Target sequence, bacterial acyl carrier protein: MDNIEQRVKKIVAEQLGVAEGDIKNESSFVNDLGADSLDTIELVMALEDEFGIEIPDEEAEKITTVQLAIDFAKSKAQG

Starting antibody Fv sequence: VH: QVQLVQSGAEVKKPGASVKVSCKASGYDFAYYAVHWVRQAPGQGLEWMGYIRPLYGSTKYNEKFRGKATMTSDTSASTAYMELSSLRSDDTAVYYCARRALRERREAYWGQGTTVTVSS VL: DIVMTQSPSTLSASVGDRVTITCKASQDVFSFRAWYQQKPGKAPKLLISDTSNLQSGVPSRFSGSGSGTEFTLTISSLQPDDFATYFCQQVHLMGMTFGQGTKLEIK

Predicted structure:
Amino acid sequence: MDNIEQRVKKIVAEQLGVAEGDIKNESSFVNDLGADSLDTIELVMALEDEFGIEIPDEEAEKITTVQLAIDFAKSKAQG
Amino acid sequence: QVQLVQSGAEVKKPGASVKVSCKASGYDFAYYAVHWVRQAPGQGLEWMGYIRPLYGSTKYNEKFRGKATMTSDTSASTAYMELSSLRSDDTAVYYCARRALRERREAYWGQGTTVTVSS
Amino acid sequence: DIVMTQSPSTLSASVGDRVTITCKASQDVFSFRAWYQQKPGKAPKLLISDTSNLQSGVPSRFSGSGSGTEFTLTISSLQPDDFATYFCQQVHLMGMTFGQGTKLEIK
């Protein structure tokens, strides 16, 4: 879903202060985009807001890349 | 520069309500949570909850569910917290706070609003 | 809720002493961990972010460390300006939790 992927990348760009064009699907929030632990916590909260979903703590801890965030958002949109 | 400026001190009687404001500047208000923290006299800090202004979503510490109501006005870059059915043990300093911007790496706190509840 | 247990609650010490304050979380969850200093009548001031990152303008005698459920603040040689109350903080997806505080008093 191009829409979900684009929405995730926009959220990531805004929350982490990076250019949207610099974000790759495989980008790690910490290792590639420079997020600290607070950034990643707030990023998950922004994703919950954008998609109207609840991300359980144990699943949120595993969302470490842009692709994982996209995959989670897609799974909740269908399910 | 990021600033959080809170409304002034309030003196209230038991059973009243109070609404504390927190005006933000220096950042894009809609995209970052505003947290509320209280500190009763001589006591530690207690997290009350947050609001994310973009969609108005909130999360409350269960202790304050039903006591506190958090809202925001994005056009005014202002967060609000209303406390209802005030009791004497609601006497405290109430802070708003937000996390650091990446480039600054500093936490930002309002100056605090003292709410005194006495008969 | 995740409980933060901070110890000691009161610490009496002299200028020049080395002190250590400890926080223990009730659960080992992914979290942001910080230390704050608070002086009477003022908002808390961030000293250490993300367990060990010293904030700009904070003297190098302050340090933080920890892993798992425990993390510590150490002041290697107390100065008069360091007598204050210290709070640990943990931020996680369920919210934010503070320790009860440690009042550091002059002996």

The site was an acidic, largely helical surface of the target. Hydrophobic Leu38, Ile41, Val44 and Met45 lay among the carboxylates of Asp36, Asp39, Glu42, Asp49 and Glu50, and the interface also took in Glu14 to Leu16 and Asp57 to Glu61. The heavy chain (HC) initially engaged it mainly through arginines and tyrosines, and the light chain (LC) mainly through hydrophobic side chains.

Binder residues are marked HC or LC and numbered sequentially along each chain; unmarked residues belong to the target. All structures and binding outcomes were computed predictions, not measurements. Each candidate was built from and compared with the reference, the best design up to that point.

## Candidate 1

HC arginine 52 to phenylalanine, HC arginine 99 to asparagine and LC phenylalanine 32 to isoleucine gave a binder predicted to be poorer than the starting reference. HC Arg52 had formed salt bridges with Glu42 and Asp49, HC Arg99 had done so with Asp39 and Glu42, and LC Phe32 had rested against Ser37 and Leu38. The candidate could not be placed reliably on the target. Lost charge pairing was a plausible cause, but the changes were not separable.

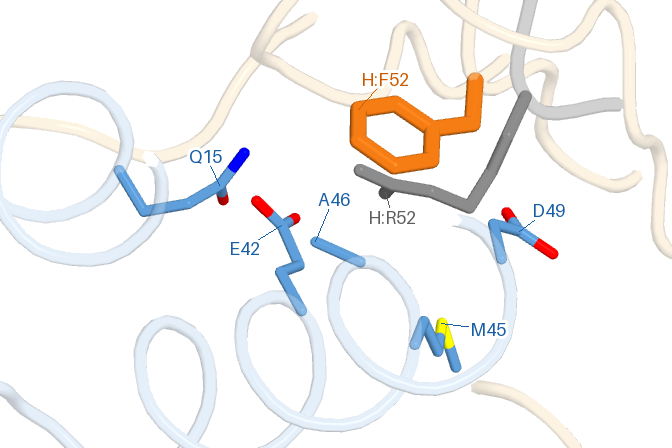
HC arginine 52 to phenylalanine near Glu42, Met45 and Asp49, with the old side chain in gray, the new one in orange and target residues in blue. Dashes in these pictures mark polar contacts in a single prediction; only those that persist from model to model count as bonds in the text.

## Candidate 2

When HC arginine 52 to glutamine, HC serine 57 to lysine and LC serine 31 to tryptophan were introduced, the predicted complex was far weaker. HC Arg52 and HC Ser57 had both engaged Asp49, by salt bridge and hydrogen bond respectively, while LC Ser31 had only grazed Ser37 and Ile41. No dependable structure emerged. Disrupted bonding around Asp49 and the bulk of tryptophan may each have contributed.

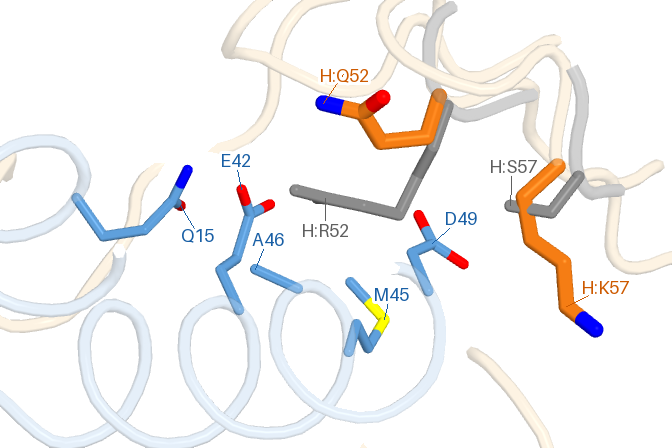
HC arginine 52 to glutamine and HC serine 57 to lysine, overlaid on the reference pose near Glu42 and Asp49.

## Candidate 3

HC tyrosine 55 to phenylalanine amounted to a predicted setback. The tyrosine had lain against Asp49 and hydrogen-bonded to Glu50. The new contacts were uncertain, but phenylalanine differs only in lacking the hydroxyl, which suggested that a hydrogen-bond donor mattered here.

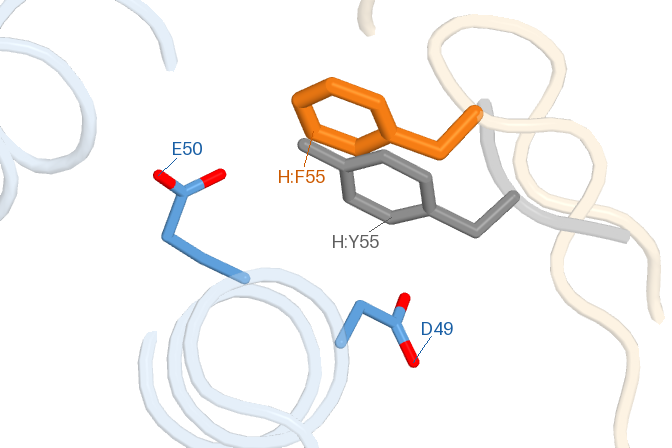
HC tyrosine 55 to phenylalanine beside Asp49 and Glu50.

## Candidate 4

Checked in silico, HC arginine 52 to phenylalanine, HC arginine 99 to tyrosine and LC methionine 94 to arginine looked about even with the reference, which was retained. The salt bridges at the changed HC positions disappeared, leaving HC Phe52 against Ala46 and HC Tyr99 against Leu38. Whereas LC Met94 had simply touched Asp57, LC Arg94 paired with Glu48, Glu54 and Asp57 and hydrogen-bonded to the Ile55 backbone. Charge pairs gained in one region may have offset those lost in another.

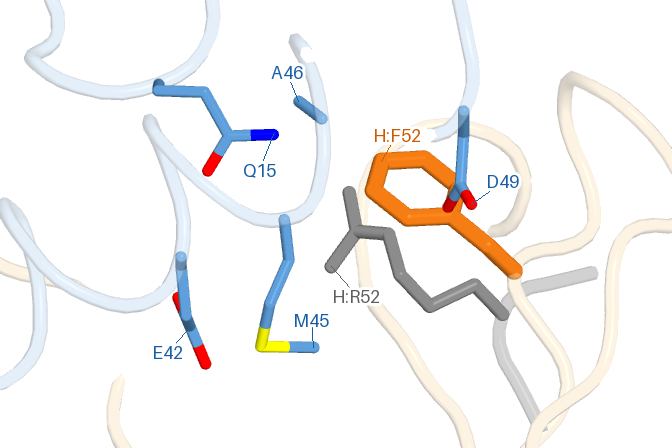
HC arginine 52 to phenylalanine with Glu42, Ala46 and Asp49.

## Candidate 5

Introducing HC histidine 35 to lysine, HC arginine 102 to alanine and LC valine 29 to histidine brought a decline in predicted binding. HC Arg102 had paired with Asp39 and hydrogen-bonded to the backbone of Leu16, Leu33 and Gly34. HC His35 and LC Val29 had made only marginal contact, with Glu42 and Glu61 respectively. Alanine cannot supply the arginine's bonds, but the modelled arrangement was unreliable and no single change could be blamed.

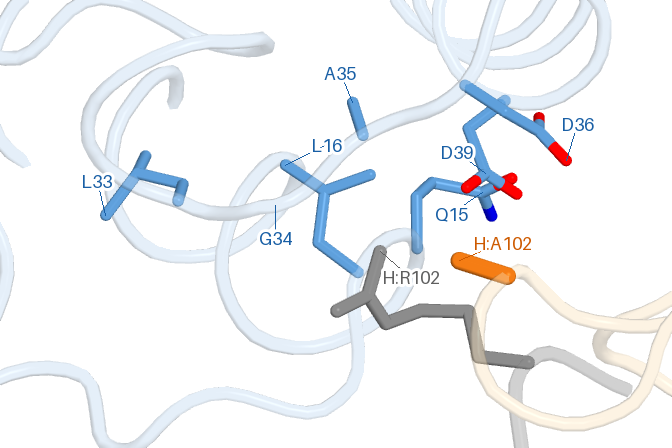
HC arginine 102 to alanine, overlaid on the reference pose near Leu16, Leu33, Gly34 and Asp39.

## Candidate 6

LC valine 91 to phenylalanine gave a binder predicted to be on par with the reference, and it was not adopted. Valine had contacted Leu38, and the larger ring also reached Ile41, Glu42 and Met45. However, HC Arg52 lost its salt bridge with Glu42, possibly cancelling the benefit of broader packing.

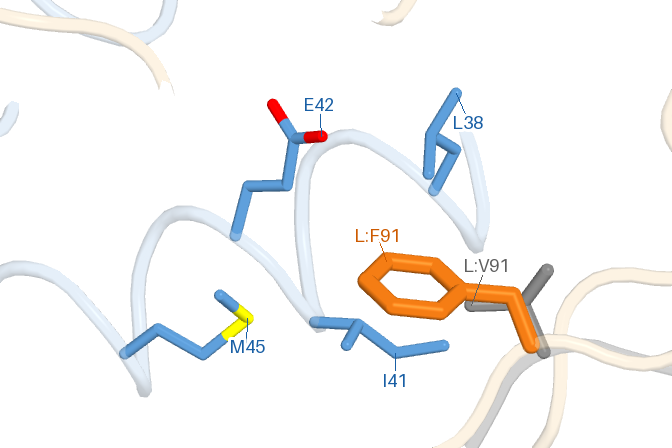
LC valine 91 to phenylalanine among Leu38, Ile41, Glu42 and Met45.

## Candidate 7

When LC aspartate 50 to histidine was introduced, the modelled complex was weaker. The aspartate had hydrogen-bonded to Ser37, and the histidine's position could not be established. Removing a negative charge might seem favorable against an acidic target, but this local bond probably counted for more.

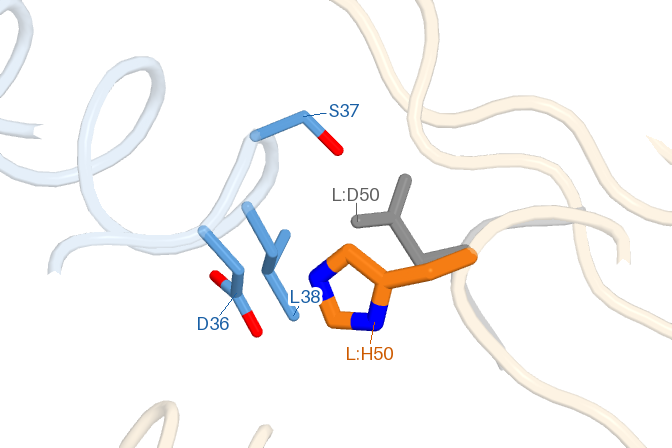
LC aspartate 50 to histidine, overlaid on the reference pose beside Asp36, Ser37 and Leu38.

## Candidate 8

LC phenylalanine 32 to tyrosine was a predicted improvement, and this candidate became the reference. Phenylalanine had contacted Ser37 and Leu38, whereas tyrosine kept only Leu38. Elsewhere, HC Tyr55 gained packing against Glu50. A hydroxyl may suit the polar edge of a hydrophobic patch, but no new hydrogen bond appeared and the contacts did not clearly explain the gain.

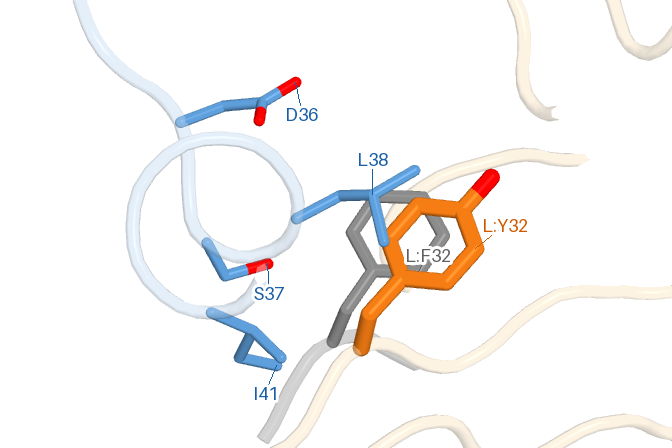
LC phenylalanine 32 to tyrosine near Ser37, Leu38 and Ile41.

## Candidate 9

In silico, HC arginine 52 to phenylalanine, HC arginine 105 to proline and LC leucine 93 to serine looked like a major downgrade. In the reference, HC Arg52 paired with Asp49, HC Arg105 paired with Asp36 and Asp39, and LC Leu93 lay against Ile41, Val44 and Asp57. No trustworthy pose was obtained. The combination presumably sacrificed both charge pairing and hydrophobic contact, and proline may also have distorted its loop.

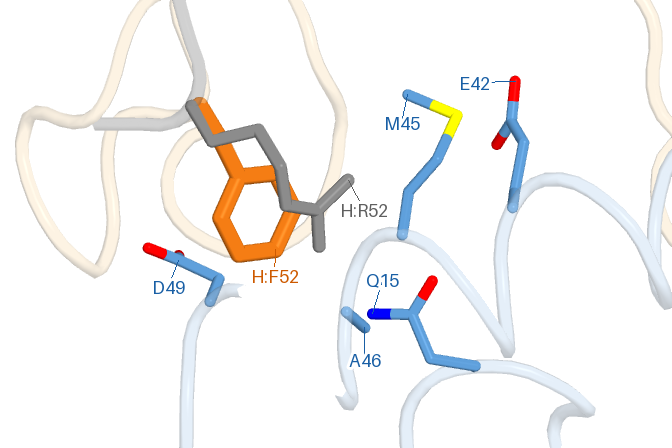
HC arginine 52 to phenylalanine, superimposed on the reference pose near Ala46 and Asp49.

## Candidate 10

Introducing HC arginine 99 to tyrosine produced essentially no shift in predicted binding, so the reference stood. Tyrosine preserved the contact with Leu38 but gave up packing against Glu42 and a salt bridge with Asp39, while LC Tyr32 gained contact with Ser37. The charge thus appeared dispensable when a large side chain still covered Leu38.

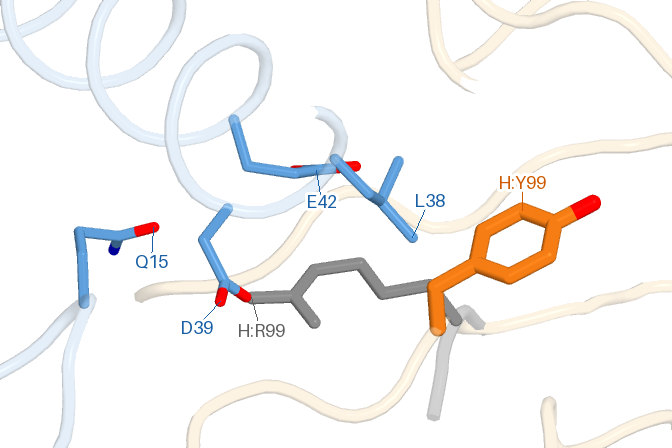
HC arginine 99 to tyrosine beside Leu38, Asp39 and Glu42.

## Candidate 11

HC arginine 102 to histidine gave a binder predicted to be better than the reference, and it was carried forward with LC Tyr32. Although well connected in the starting model, the arginine by now only brushed Leu16 and Gly17, and histidine only brushed Leu16. These contacts did not account for the gain. A compact polar ring may have been easier to accommodate than a long, loosely engaged side chain.

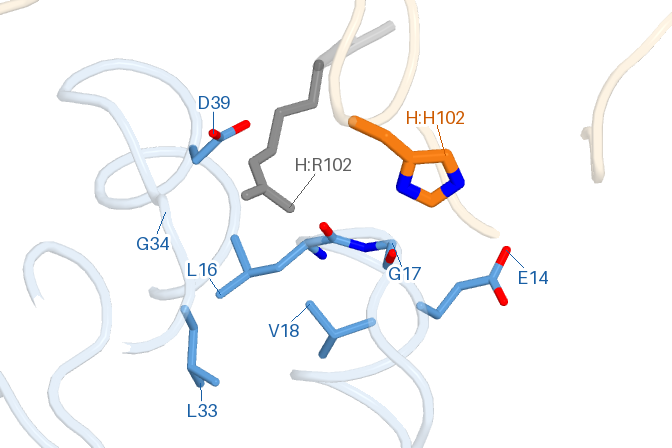
HC arginine 102 to histidine near Leu16, Gly17, Gly34 and Asp39.

## Candidate 12

When HC tyrosine 31 to lysine, HC arginine 99 to tyrosine and LC serine 31 to arginine were introduced, the complex was predicted to be much weaker. HC Tyr31 had lain against Glu14 with a backbone hydrogen bond to Gln15, HC Arg99 had paired with Asp36 and Glu42, and LC Ser31 had scarcely reached the target. The new contacts could not be resolved. HC Tyr99 alone had been neutral in an earlier reference, which cast tentative suspicion on the other changes. Adding positive charge was evidently not sufficient.

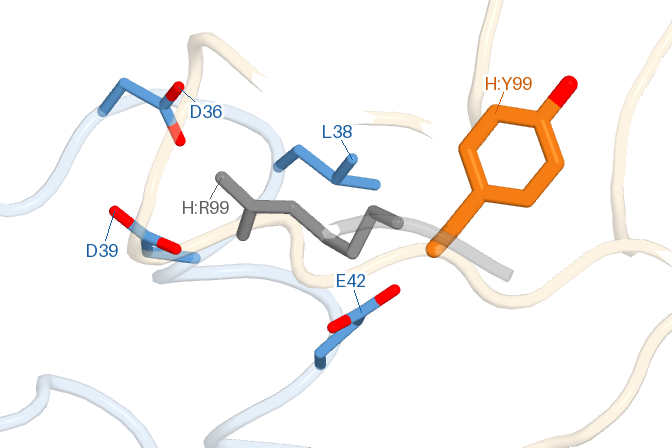
HC arginine 99 to tyrosine, overlaid on the reference pose near Asp36, Leu38 and Glu42.

## Candidate 13

HC arginine 52 to leucine amounted to a large predicted setback. Arginine had lain along Met45 and Ala46 while forming a salt bridge with Asp49. Leucine offers a hydrophobic surface but lacks the reach and charge, and the candidate had no well-defined pose. This isolated change suggested that the salt bridge was costly to lose without compensation of the kind proposed for candidate 4.

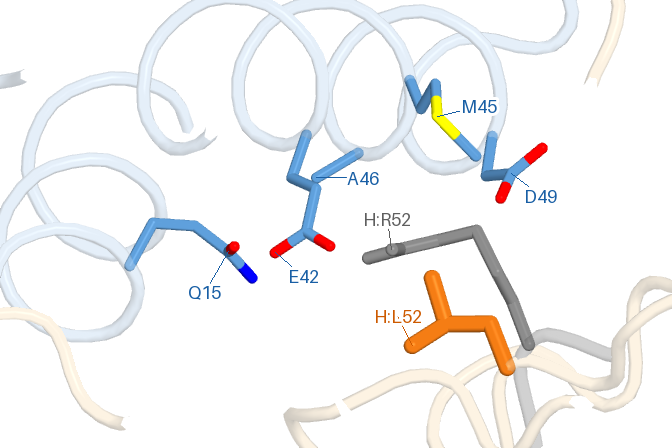
HC arginine 52 to leucine beside Met45, Ala46 and Asp49.

## Candidate 14

Evaluated computationally, HC leucine 101 to arginine looked like a downgrade. Leucine had packed against Gln15, whereas arginine merely skimmed Gly17 and found no acidic partner. HC Arg52 also lost contact with Met45. The change seemed to trade useful packing for an unpaired charge.

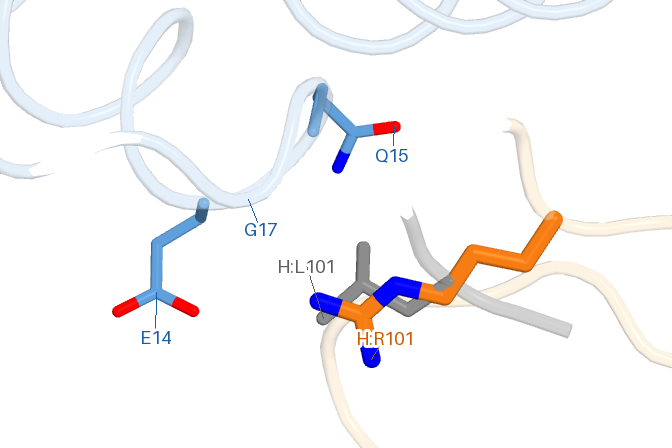
HC leucine 101 to arginine near Glu14, Gln15 and Gly17.

## Candidate 15

Introducing HC tyrosine 32 to histidine, HC serine 57 to asparagine and LC methionine 96 to aspartate brought a large improvement in predicted binding, and all three were kept. HC His32 preserved the hydrogen bond to the Glu14 backbone and added packing against Gln15. HC Asn57 rested against Asp49 in place of serine's hydrogen bond, and LC position 96 had no persistent target contact before or after.

Elsewhere, HC Tyr31 gained contact with Lys10 and Ile11, and HC Tyr50 formed a hydrogen bond to Asp49. Packing was lost between HC Arg52 and Met45, HC Tyr55 and Asp49, and LC Leu93 and Ile41. The gain may have reflected a resettling of the interface and could not be assigned to any one change.

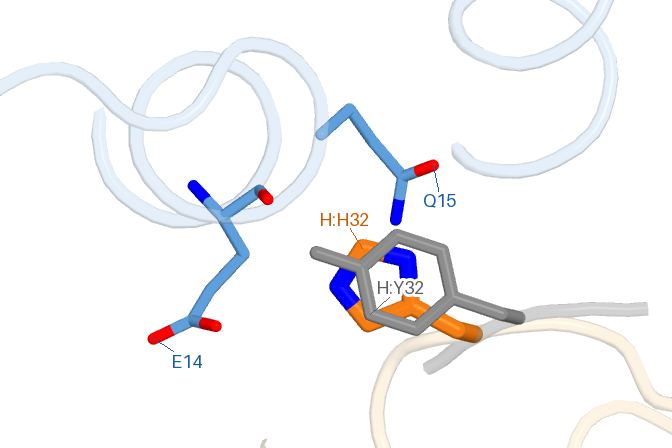
HC tyrosine 32 to histidine beside Glu14 and Gln15.

## Resulting design and target preferences

Candidate 15 was the best design overall: VH: QVQLVQSGAEVKKPGASVKVSCKASGYDFAYHAVHWVRQAPGQGLEWMGYIRPLYGNTKYNEKFRGKATMTSDTSASTAYMELSSLRSDDTAVYYCARRALHERREAYWGQGTTVTVSS VL: DIVMTQSPSTLSASVGDRVTITCKASQDVFSYRAWYQQKPGKAPKLLISDTSNLQSGVPSRFSGSGSGTEFTLTISSLQPDDFATYFCQQVHLMGDTFGQGTKLEIK

It carried HC His32, HC Asn57, HC His102, LC Tyr32 and LC Asp96, and was predicted to bind far better than the starting design. In its confidently modelled interface, HC His102 now hydrogen-bonded to Asp39 and the Leu16 backbone.

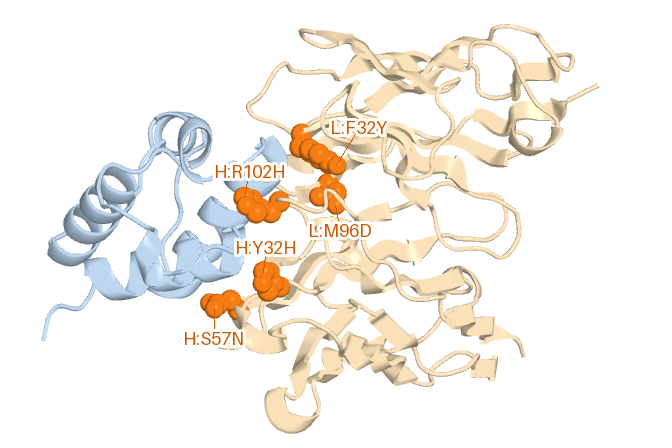
The whole final complex, with the target in pale blue, the binder in pale orange and side chains that differ from the start as orange spheres.

The predictions favored well-placed partners for the target's carboxylates, chiefly arginine at HC 52 for Glu42 and Asp49, and tyrosine at HC 55 for Glu50. They also favored aspartate at LC 50 for Ser37, histidine at HC 102 and tyrosine at LC 32. HC 99 accepted either arginine or tyrosine against Leu38, while hydrophobic LC Phe30, LC Val91 and LC Leu93 covered the patch from Leu38 to Val44. The rings of HC Tyr31 and HC His32 lined Glu14 and Gln15, although HC His32 was supported only together with HC Asn57 and LC Asp96.

Extra bulk at LC 91 brought no predicted benefit. The predictions argued against removing HC Arg52 without compensation, giving up the hydrogen bonds at HC 55 or LC 50, and exchanging packing for a positive charge with no carboxylate partner, as at HC 101.